Student: The target is a YokE-like PH domain-containing protein from Kocuria.

Target sequence: MREDLTAACRPLGVIQRVVLREQLRRAEVLLDPAETVQVLAPGWWRGRRTLVVVTTSRLLLVRRELGCSTRDQVTYPLRGIGTLRVQACPPEGVRFRVSVGLDLEEFSVTRHVGLVEHALRGARS

Starting nanobody, numbered sequentially along the chain: QVQLQESGGGLVQAGGSLRLSCAVSGINAKDVSLYWYRQAPGKQRELVAIISLVGEIFYADSAKGRFTISRDNTKNTVYLQMDNLKPEDTAVYYCNARYDSDQYWGQGTQVTVSS

Predicted starting complex, target first:
Amino acid sequence: MREDLTAACRPLGVIQRVVLREQLRRAEVLLDPAETVQVLAPGWWRGRRTLVVVTTSRLLLVRRELGCSTRDQVTYPLRGIGTLRVQACPPEGVRFRVSVGLDLEEFSVTRHVGLVEHALRGARS
Amino acid sequence: QVQLQESGGGLVQAGGSLRLSCAVSGINAKDVSLYWYRQAPGKQRELVAIISLVGEIFYADSAKGRFTISRDNTKNTVYLQMDNLKPEDTAVYYCNARYDSDQYWGQGTQVTVSS
Repeated sequence: MREDLTAACRPLGVIQRVVLREQLRRAEVLLDPAETVQVLAPGWWRGRRTLVVVTTSRLLLVRRELGCSTRDQVTYPLRGIGTLRVQACPPEGVRFRVSVGLDLEEFSVTRHVGLVEHALRGARS
Repeated sequence: QVQLQESGGGLVQAGGSLRLSCAVSGINAKDVSLYWYRQAPGKQRELVAIISLVGEIFYADSAKGRFTISRDNTKNTVYLQMDNLKPEDTAVYYCNARYDSDQYWGQGTQVTVSS
């Protein structure tokens, strides 16, 4: 597993690493050598348990595979993210709504919420 | 209108302590994520600590074990308690709030740690 992905996994804890092990393996395949993982977060996307990955260049939403469908993952360039709305939505966690070009994407984050916000918005934006 | 105002900076000897405050107006501090950043001369602004809108806390490695972020919702204020200060902590410290699609910055407060 990539060194940056391994380092980002440690704060998740043992239980989340086990629950998300398939999503972690898939994320490693999807990551480019030129990007670095900034944060991993557990969450929900379209009703299923999801690994939220923010890198130096992209947002990745990776669900558990239910076949060979690419619909079990999406990636978005960070430069293409327009608006970001964040709302507490107990008990599910924190809802993120992002615009990417003409698309509107919605997912939830249960841990590492502030880090995901930080990575998606940056210190200067 | 959302406004953030930092206070509590100053000159302190190495090993000393300071408590920074970020007074929030125009929104409730409990409804937003609140961040402390710092910027030393000639360096990029760096993250120090986060308290998220759901109360989850994060510390950068440079702050872990020495700094404590907290929020007092009755005073609508966020704090950064800085203990065991070192000269490398010298910087302007900024409070930041993220609300809906926007972010808001305070003016900054200078912290200077002498050896």

Every structure and outcome here is computed rather than measured.

What happens with the binder edit Q103D?

Tutor: Gln103, in CDR3, only grazes the target's Arg121, Gly122 and Arg124. The mutant scores about level with the starting design, which remains the template. Asp103 forms a salt bridge with target Arg121, but binder Arg98 loses a hydrogen bond to the target's Glu117 backbone, so gains and losses may cancel.

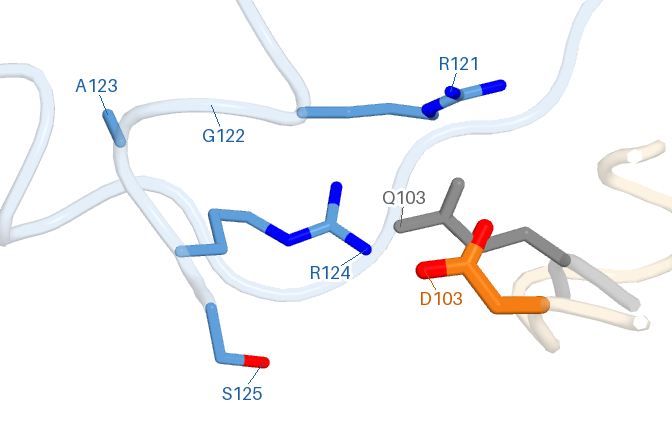
Q103D beside target Arg121 and Arg124, with the old side chain gray, the new one orange and target residues blue. Dashes in these pictures mark polar contacts in a single prediction; the discussion ignores those that don't recur across predictions.

Student: And the opposite charge at that lightly touching position, Q103K?

Tutor: It scores below the template. Lys103 merely brushes target Arg121, Arg124 and Ser125, while binder Tyr35 and Arg98 each lose a hydrogen bond to the target backbone. Repulsion from the two target arginines is a likely cause.

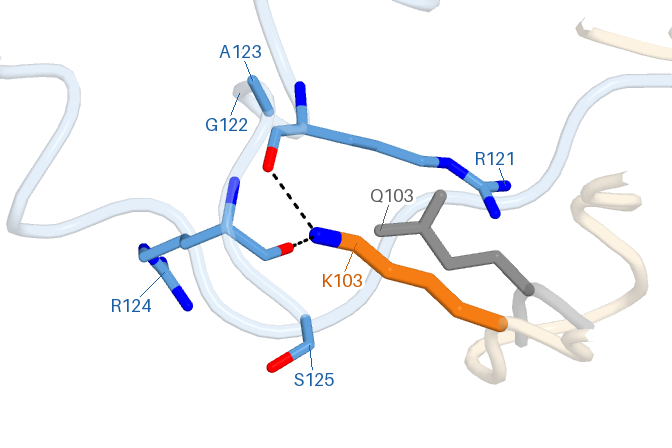
Q103K near target Arg121, Arg124 and Ser125.

Student: What about L53S, in CDR2?

Tutor: Leu53 rests against target Val86, Gln87, Ala88 and Val94. Serine is predicted to be severely damaging, and no reliable binding pose emerges. A small polar side chain probably cannot cover this largely hydrophobic patch.

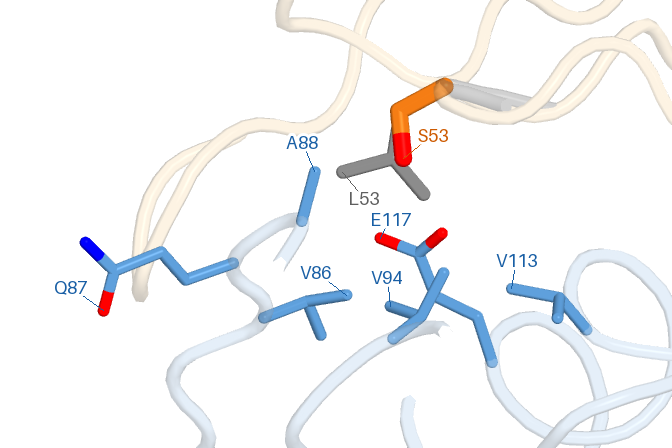
L53S with target Val86, Gln87, Ala88 and Val94.

Student: Suppose S52A, L53A, F58Y and D100G come together.

Tutor: Besides Leu53 on its patch, Ser52 touches target Val113, Phe58 lies against target Leu115, and Asp100 in CDR3 pairs with target Arg85. The mutant scores far below the template and cannot be placed with confidence. Shrinking the leucine and removing a salt bridge could both contribute.

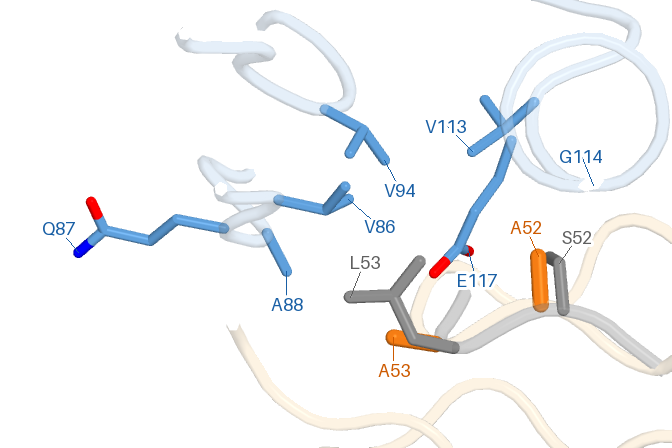
L53A and S52A near target Ala88, Val94 and Val113.

Student: How does E56K fare?

Tutor: Glu56, in CDR2, leans on target Arg111 and His112 and hydrogen-bonds to the backbone of His112 and Val113. The mutant underperforms heavily in silico, with no trustworthy pose. Lysine's side chain cannot accept hydrogen bonds and would bring positive charge toward Arg111, which may explain the drop.

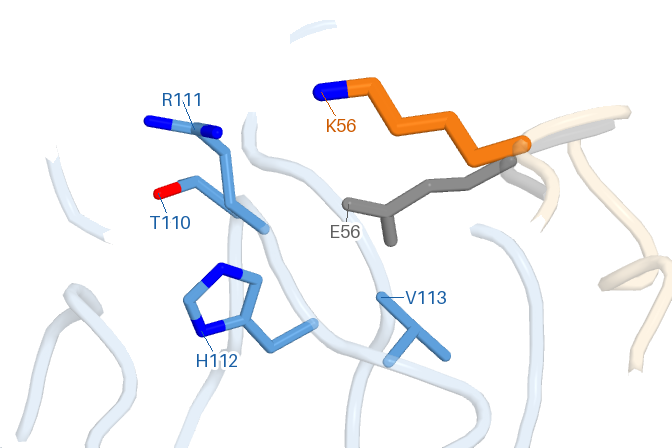
E56K laid onto the template's pose, beside target Arg111, His112 and Val113.

Student: What of Y35K, V54M, R98K and S101A?

Tutor: Tyr35, in CDR1, hydrogen-bonds to target Glu117 and the Gly114 backbone while lying against His118. Val54 touches target Val94. In CDR3, Arg98 contacts target Arg121 and bonds to the backbone of Glu117 and Gly122, while Ser101 skims the surface. The set is predicted to be highly damaging, leaving the pose uncertain. Losing the tyrosine's ring and hydroxyl is one plausible cause among the four.

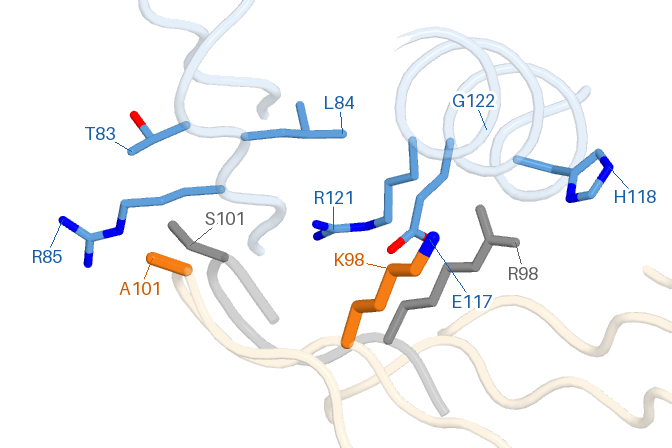
R98K and S101A with target Leu84, Glu117 and Arg121.

Student: And Y35A, L53F, R98Y and Y99D?

Tutor: Tyr35 and Arg98 hold the target helix and Leu53 the hydrophobic patch, while Tyr99 has no lasting contact. This mutant scores far below the template. Phe53 keeps the leucine's partners, and Tyr98 and the Asp99 backbone reach target Arg121, but Ala35 loses steady contact. That points toward the missing Tyr35, without isolating it.

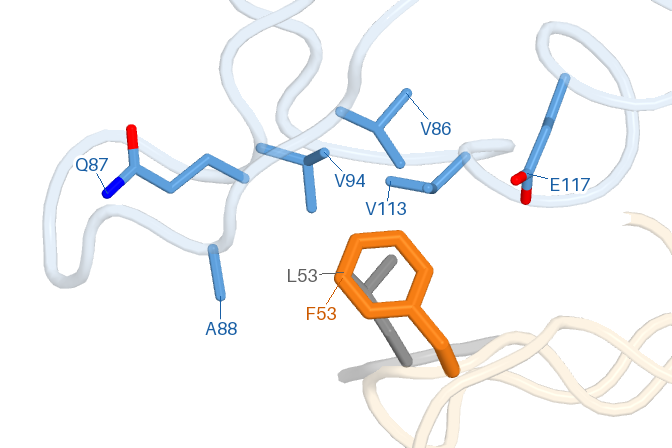
L53F with target Val86, Gln87, Ala88 and Val94.

Student: What do Y35K, L53Y, E56M and Y99F do?

Tutor: They replace Tyr35 on the target helix, Leu53 on the patch, Glu56 at the target's Arg111 loop, and the unengaged Tyr99. The mutant greatly underperforms in silico. No dependable pose appears, perhaps because three contact sites change at once.

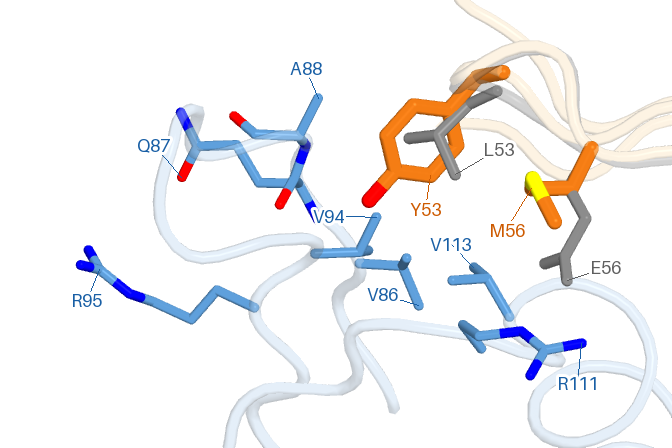
L53Y and E56M laid onto the template's pose, near target Val94, Arg111 and Val113.

Student: How about an aromatic ring, with Q103W?

Tutor: The template still has Gln103, just within reach of target Arg121. Tryptophan is predicted to be tolerated, with no real gain, so it is not kept. It settles against Arg121, but binder Arg98 loses its bond to the target's Glu117 backbone, possibly offsetting the added packing.

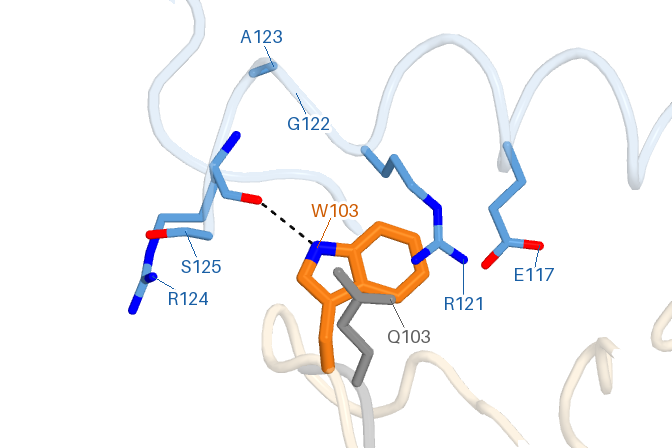
Q103W beside target Glu117, Arg121 and Arg124.

Student: What does S33N do?

Tutor: Ser33, in CDR1, hydrogen-bonds to target Glu117. The mutant scores above the template and takes its place. Asn33 keeps that bond and also packs against Glu117, as binder Arg98 now does. The longer amide probably fills the space more closely while still donating a hydrogen bond.

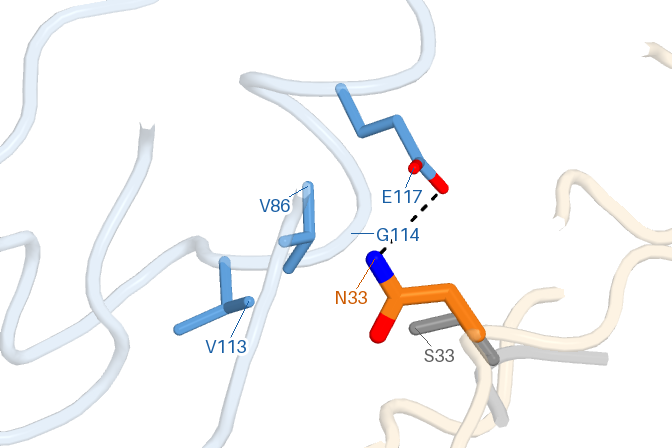
S33N with target Gly114 and Glu117.

Student: With Asn33 in place, what about Y35V, L53T, F58G and S101N?

Tutor: Tyr35, Leu53 and Phe58 cover target residues including His118, Val94 and Leu115, respectively. Ser101 now touches target Thr83 and bonds to the Leu84 backbone. The combination is predicted to be very damaging and yields no convincing complex. Shrinking three large side chains likely removes too much packing.

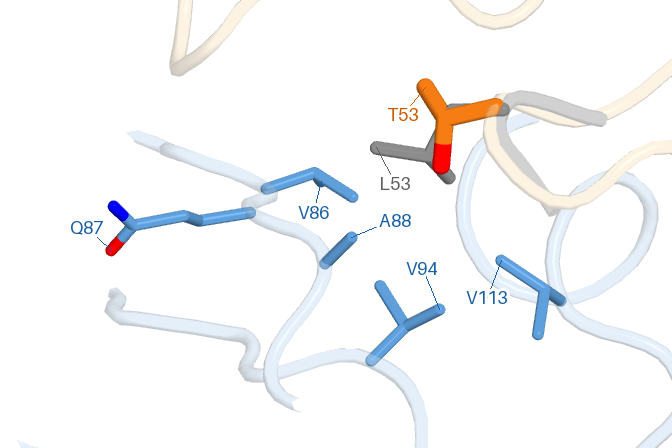
L53T laid onto the template's pose, near target Gln87, Ala88 and Val94.

Student: And Y35W, S52G, R98E and D100H?

Tutor: Tyr35 bonds to the target helix, Ser52 meets target Val113, and Asp100 pairs with target Arg85. Arg98 lies against target Leu84, Glu117 and Arg121. The mutant scores far below the template, its pose unresolved. Tryptophan lacks the hydroxyl, Glu98 might repel target Glu117, and histidine forfeits the salt bridge, but these effects cannot be separated.

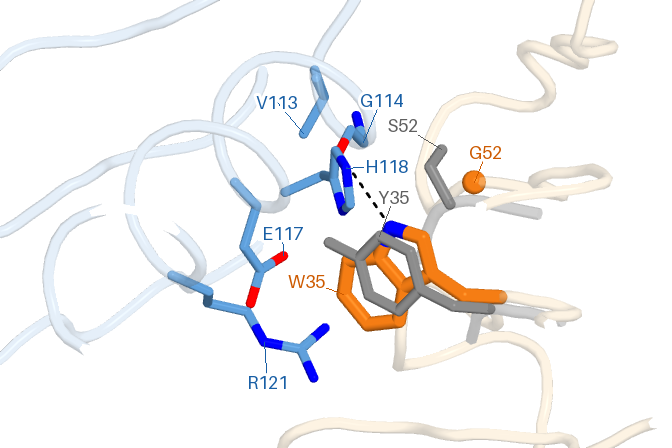
Y35W and S52G near target Val113, Glu117 and His118.

Student: What about S101N alone?

Tutor: Ser101 contacts target Thr83 and the Leu84 backbone. The mutant scores on a par with the template, so serine stays. Asn101 makes the same contacts, suggesting that either small polar residue suits this strand.

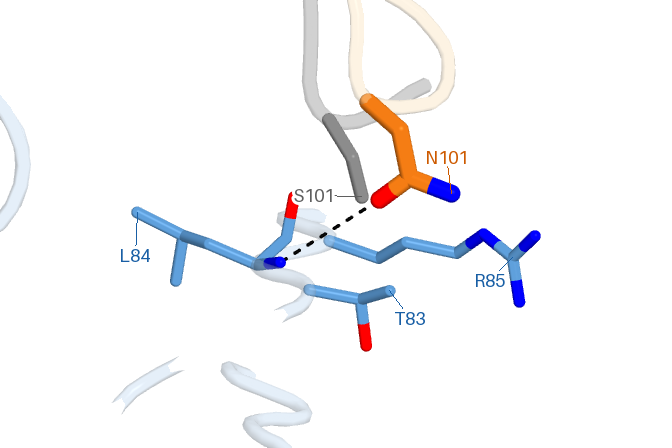
S101N beside target Thr83, Leu84 and Arg85.

Student: How do Y35R, L53E, N96A and R98T turn out?

Tutor: Tyr35, Leu53 and Arg98 sit as before, and Asn96 in CDR3 hydrogen-bonds to target Arg121. The mutant underperforms by a wide margin in silico and has no reliable pose. Putting charges where a ring and a leucine pack is probably costly, though the other two edits may share the blame.

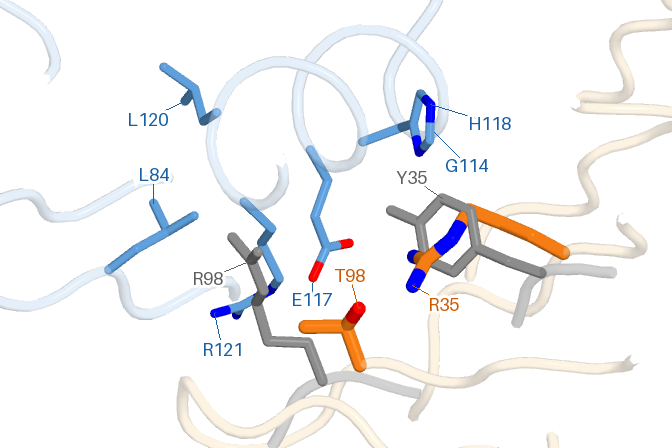
R98T and Y35R with target Leu84, Glu117, His118 and Arg121.

Student: What happens with R98F?

Tutor: Arg98 presses against target Leu84, Glu117 and Arg121, placing two positive charges close together. The edit is predicted to be advantageous and joins the template. Phe98 retains all three partners, so the likely benefit is a broad packing surface without the repulsion.

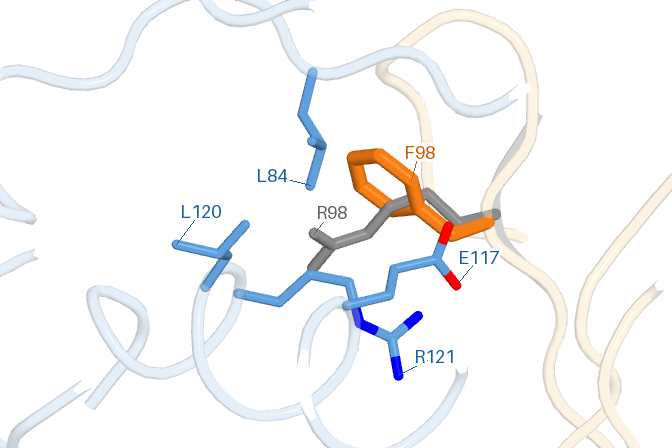
R98F among target Leu84, Glu117 and Arg121.

Student: And V54F, E56N, F58K and A97T on that template?

Tutor: Val54 touches target Val94, Glu56 bonds to the target backbone at His112 and Val113, Phe58 covers target Leu115, and Ala97 grazes target Arg121. The mutant scores far below the template, with no clear placement. Shortening and neutralizing the glutamate while setting lysine beside a leucine may undo CDR2's fit.

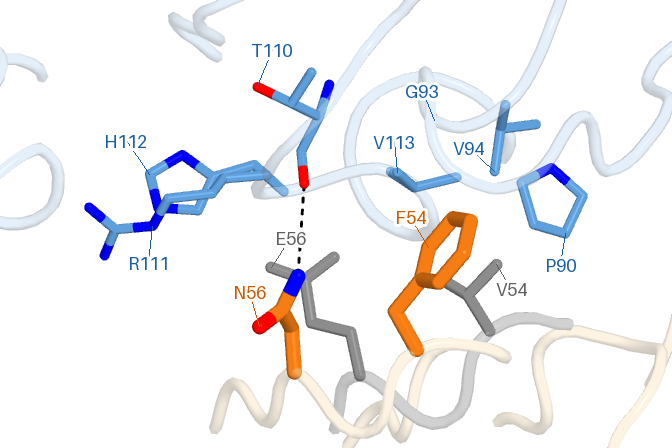
V54F and E56N near target Val94, Arg111 and His112.

Student: What about D31T, V54I, S101N and Q103D?

Tutor: Asp31, in CDR1, has no stable contact. Val54 meets target Val94, Ser101 target Thr83 and Leu84, and Gln103 now rests on target Arg121. The mutant outperforms the template in silico, and all four edits carry forward.

Thr31 remains unengaged, Ile54 packs against target Val113, Asn101 adds hydrogen bonds to target Arg124, and Asp103 forms a salt bridge with Arg121. Binder Glu56 gains a salt bridge to target Arg111 and Phe98 reaches Arg124, although binder Ser52 and Leu53 each lose a contact. Better charge pairing may help, but no single edit earns the credit: S101N and Q103D are each neutral on earlier templates.

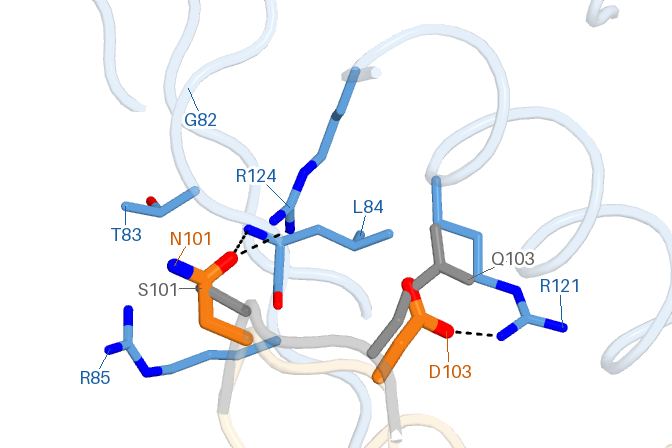
S101N and Q103D with target Thr83, Leu84, Arg121 and Arg124.

Student: How does L53D fare?

Tutor: Leu53 now lies against target Ala88 and Val94. The mutant scores below the template, so leucine stays. Asp53 keeps only Ala88, while binder Ile54 picks up Val94. As with serine, a shorter polar side chain seems poorly matched to this nonpolar surface.

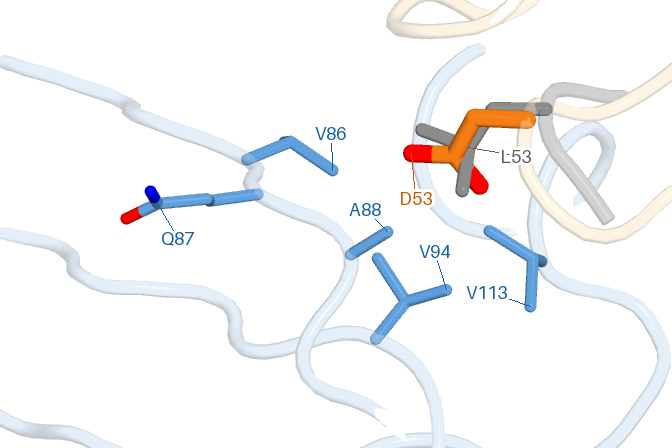
L53D beside target Ala88 and Val94.

Student: And the reversal N101S?

Tutor: Asn101 touches target Thr83 and bonds to Arg124 and the Leu84 backbone. Serine is predicted to be tolerated without improving anything, so the template is unchanged. Ser101 keeps those contacts and adds a backbone-to-backbone bond with Leu84. The bonds to Arg124 apparently do not require asparagine.

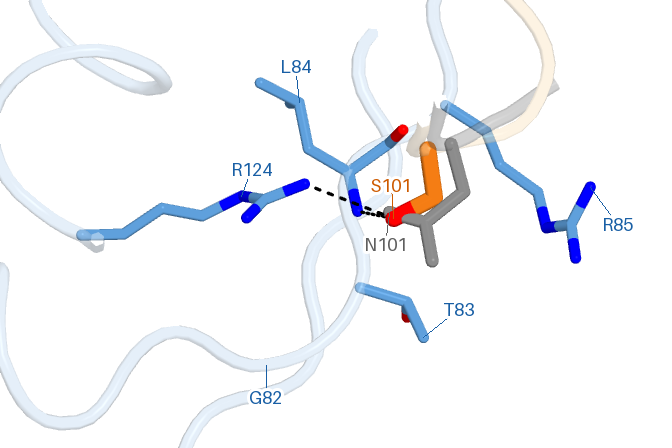
N101S with target Thr83, Leu84 and Arg124.

Student: Which design comes out best overall?

Tutor: The one carrying D31T, S33N, V54I, R98F, S101N and Q103D. It scores far above the start, and its interface is predicted with confidence.

Final sequence: QVQLQESGGGLVQAGGSLRLSCAVSGINAKTVNLYWYRQAPGKQRELVAIISLIGEIFYADSAKGRFTISRDNTKNTVYLQMDNLKPEDTAVYYCNAFYDNDDYWGQGTQVTVSS

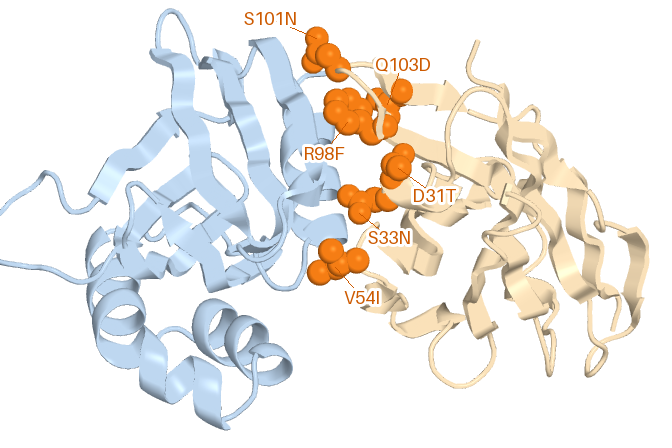
The final complex, with the target pale blue, the binder pale orange and the side chains that differ from the start as orange spheres.

Student: So what does this target want from a binder?

Tutor: Along the target helix, the predictions favor aromatic packing combined with hydrogen bonds. Binder Asn33 and Tyr35 bond to target Glu117, the framework's Tyr37 and Leu47 meet target His118, and binder Ile50 and Phe58 cover target Leu115. At binder position 98, phenylalanine is preferred to arginine. Single edits support the choices at 33 and 98, while the others rest on modelled contacts or combined edits.

In CDR2, the predictions favor leucine at 53, against target Ala88 and Val94, and glutamate at 56, beside target Arg111. In CDR3, the best design pairs Asp100 and Asp103 with target Arg85 and Arg121, though Asp103 alone brings no gain, and either serine or asparagine serves at 101.

They disfavor lysine at 56 or 103, near the target's arginines, and small polar or acidic residues at 53. Replacing Tyr35 also looks risky, since every mutant lacking it scores far lower, although each carries other edits too.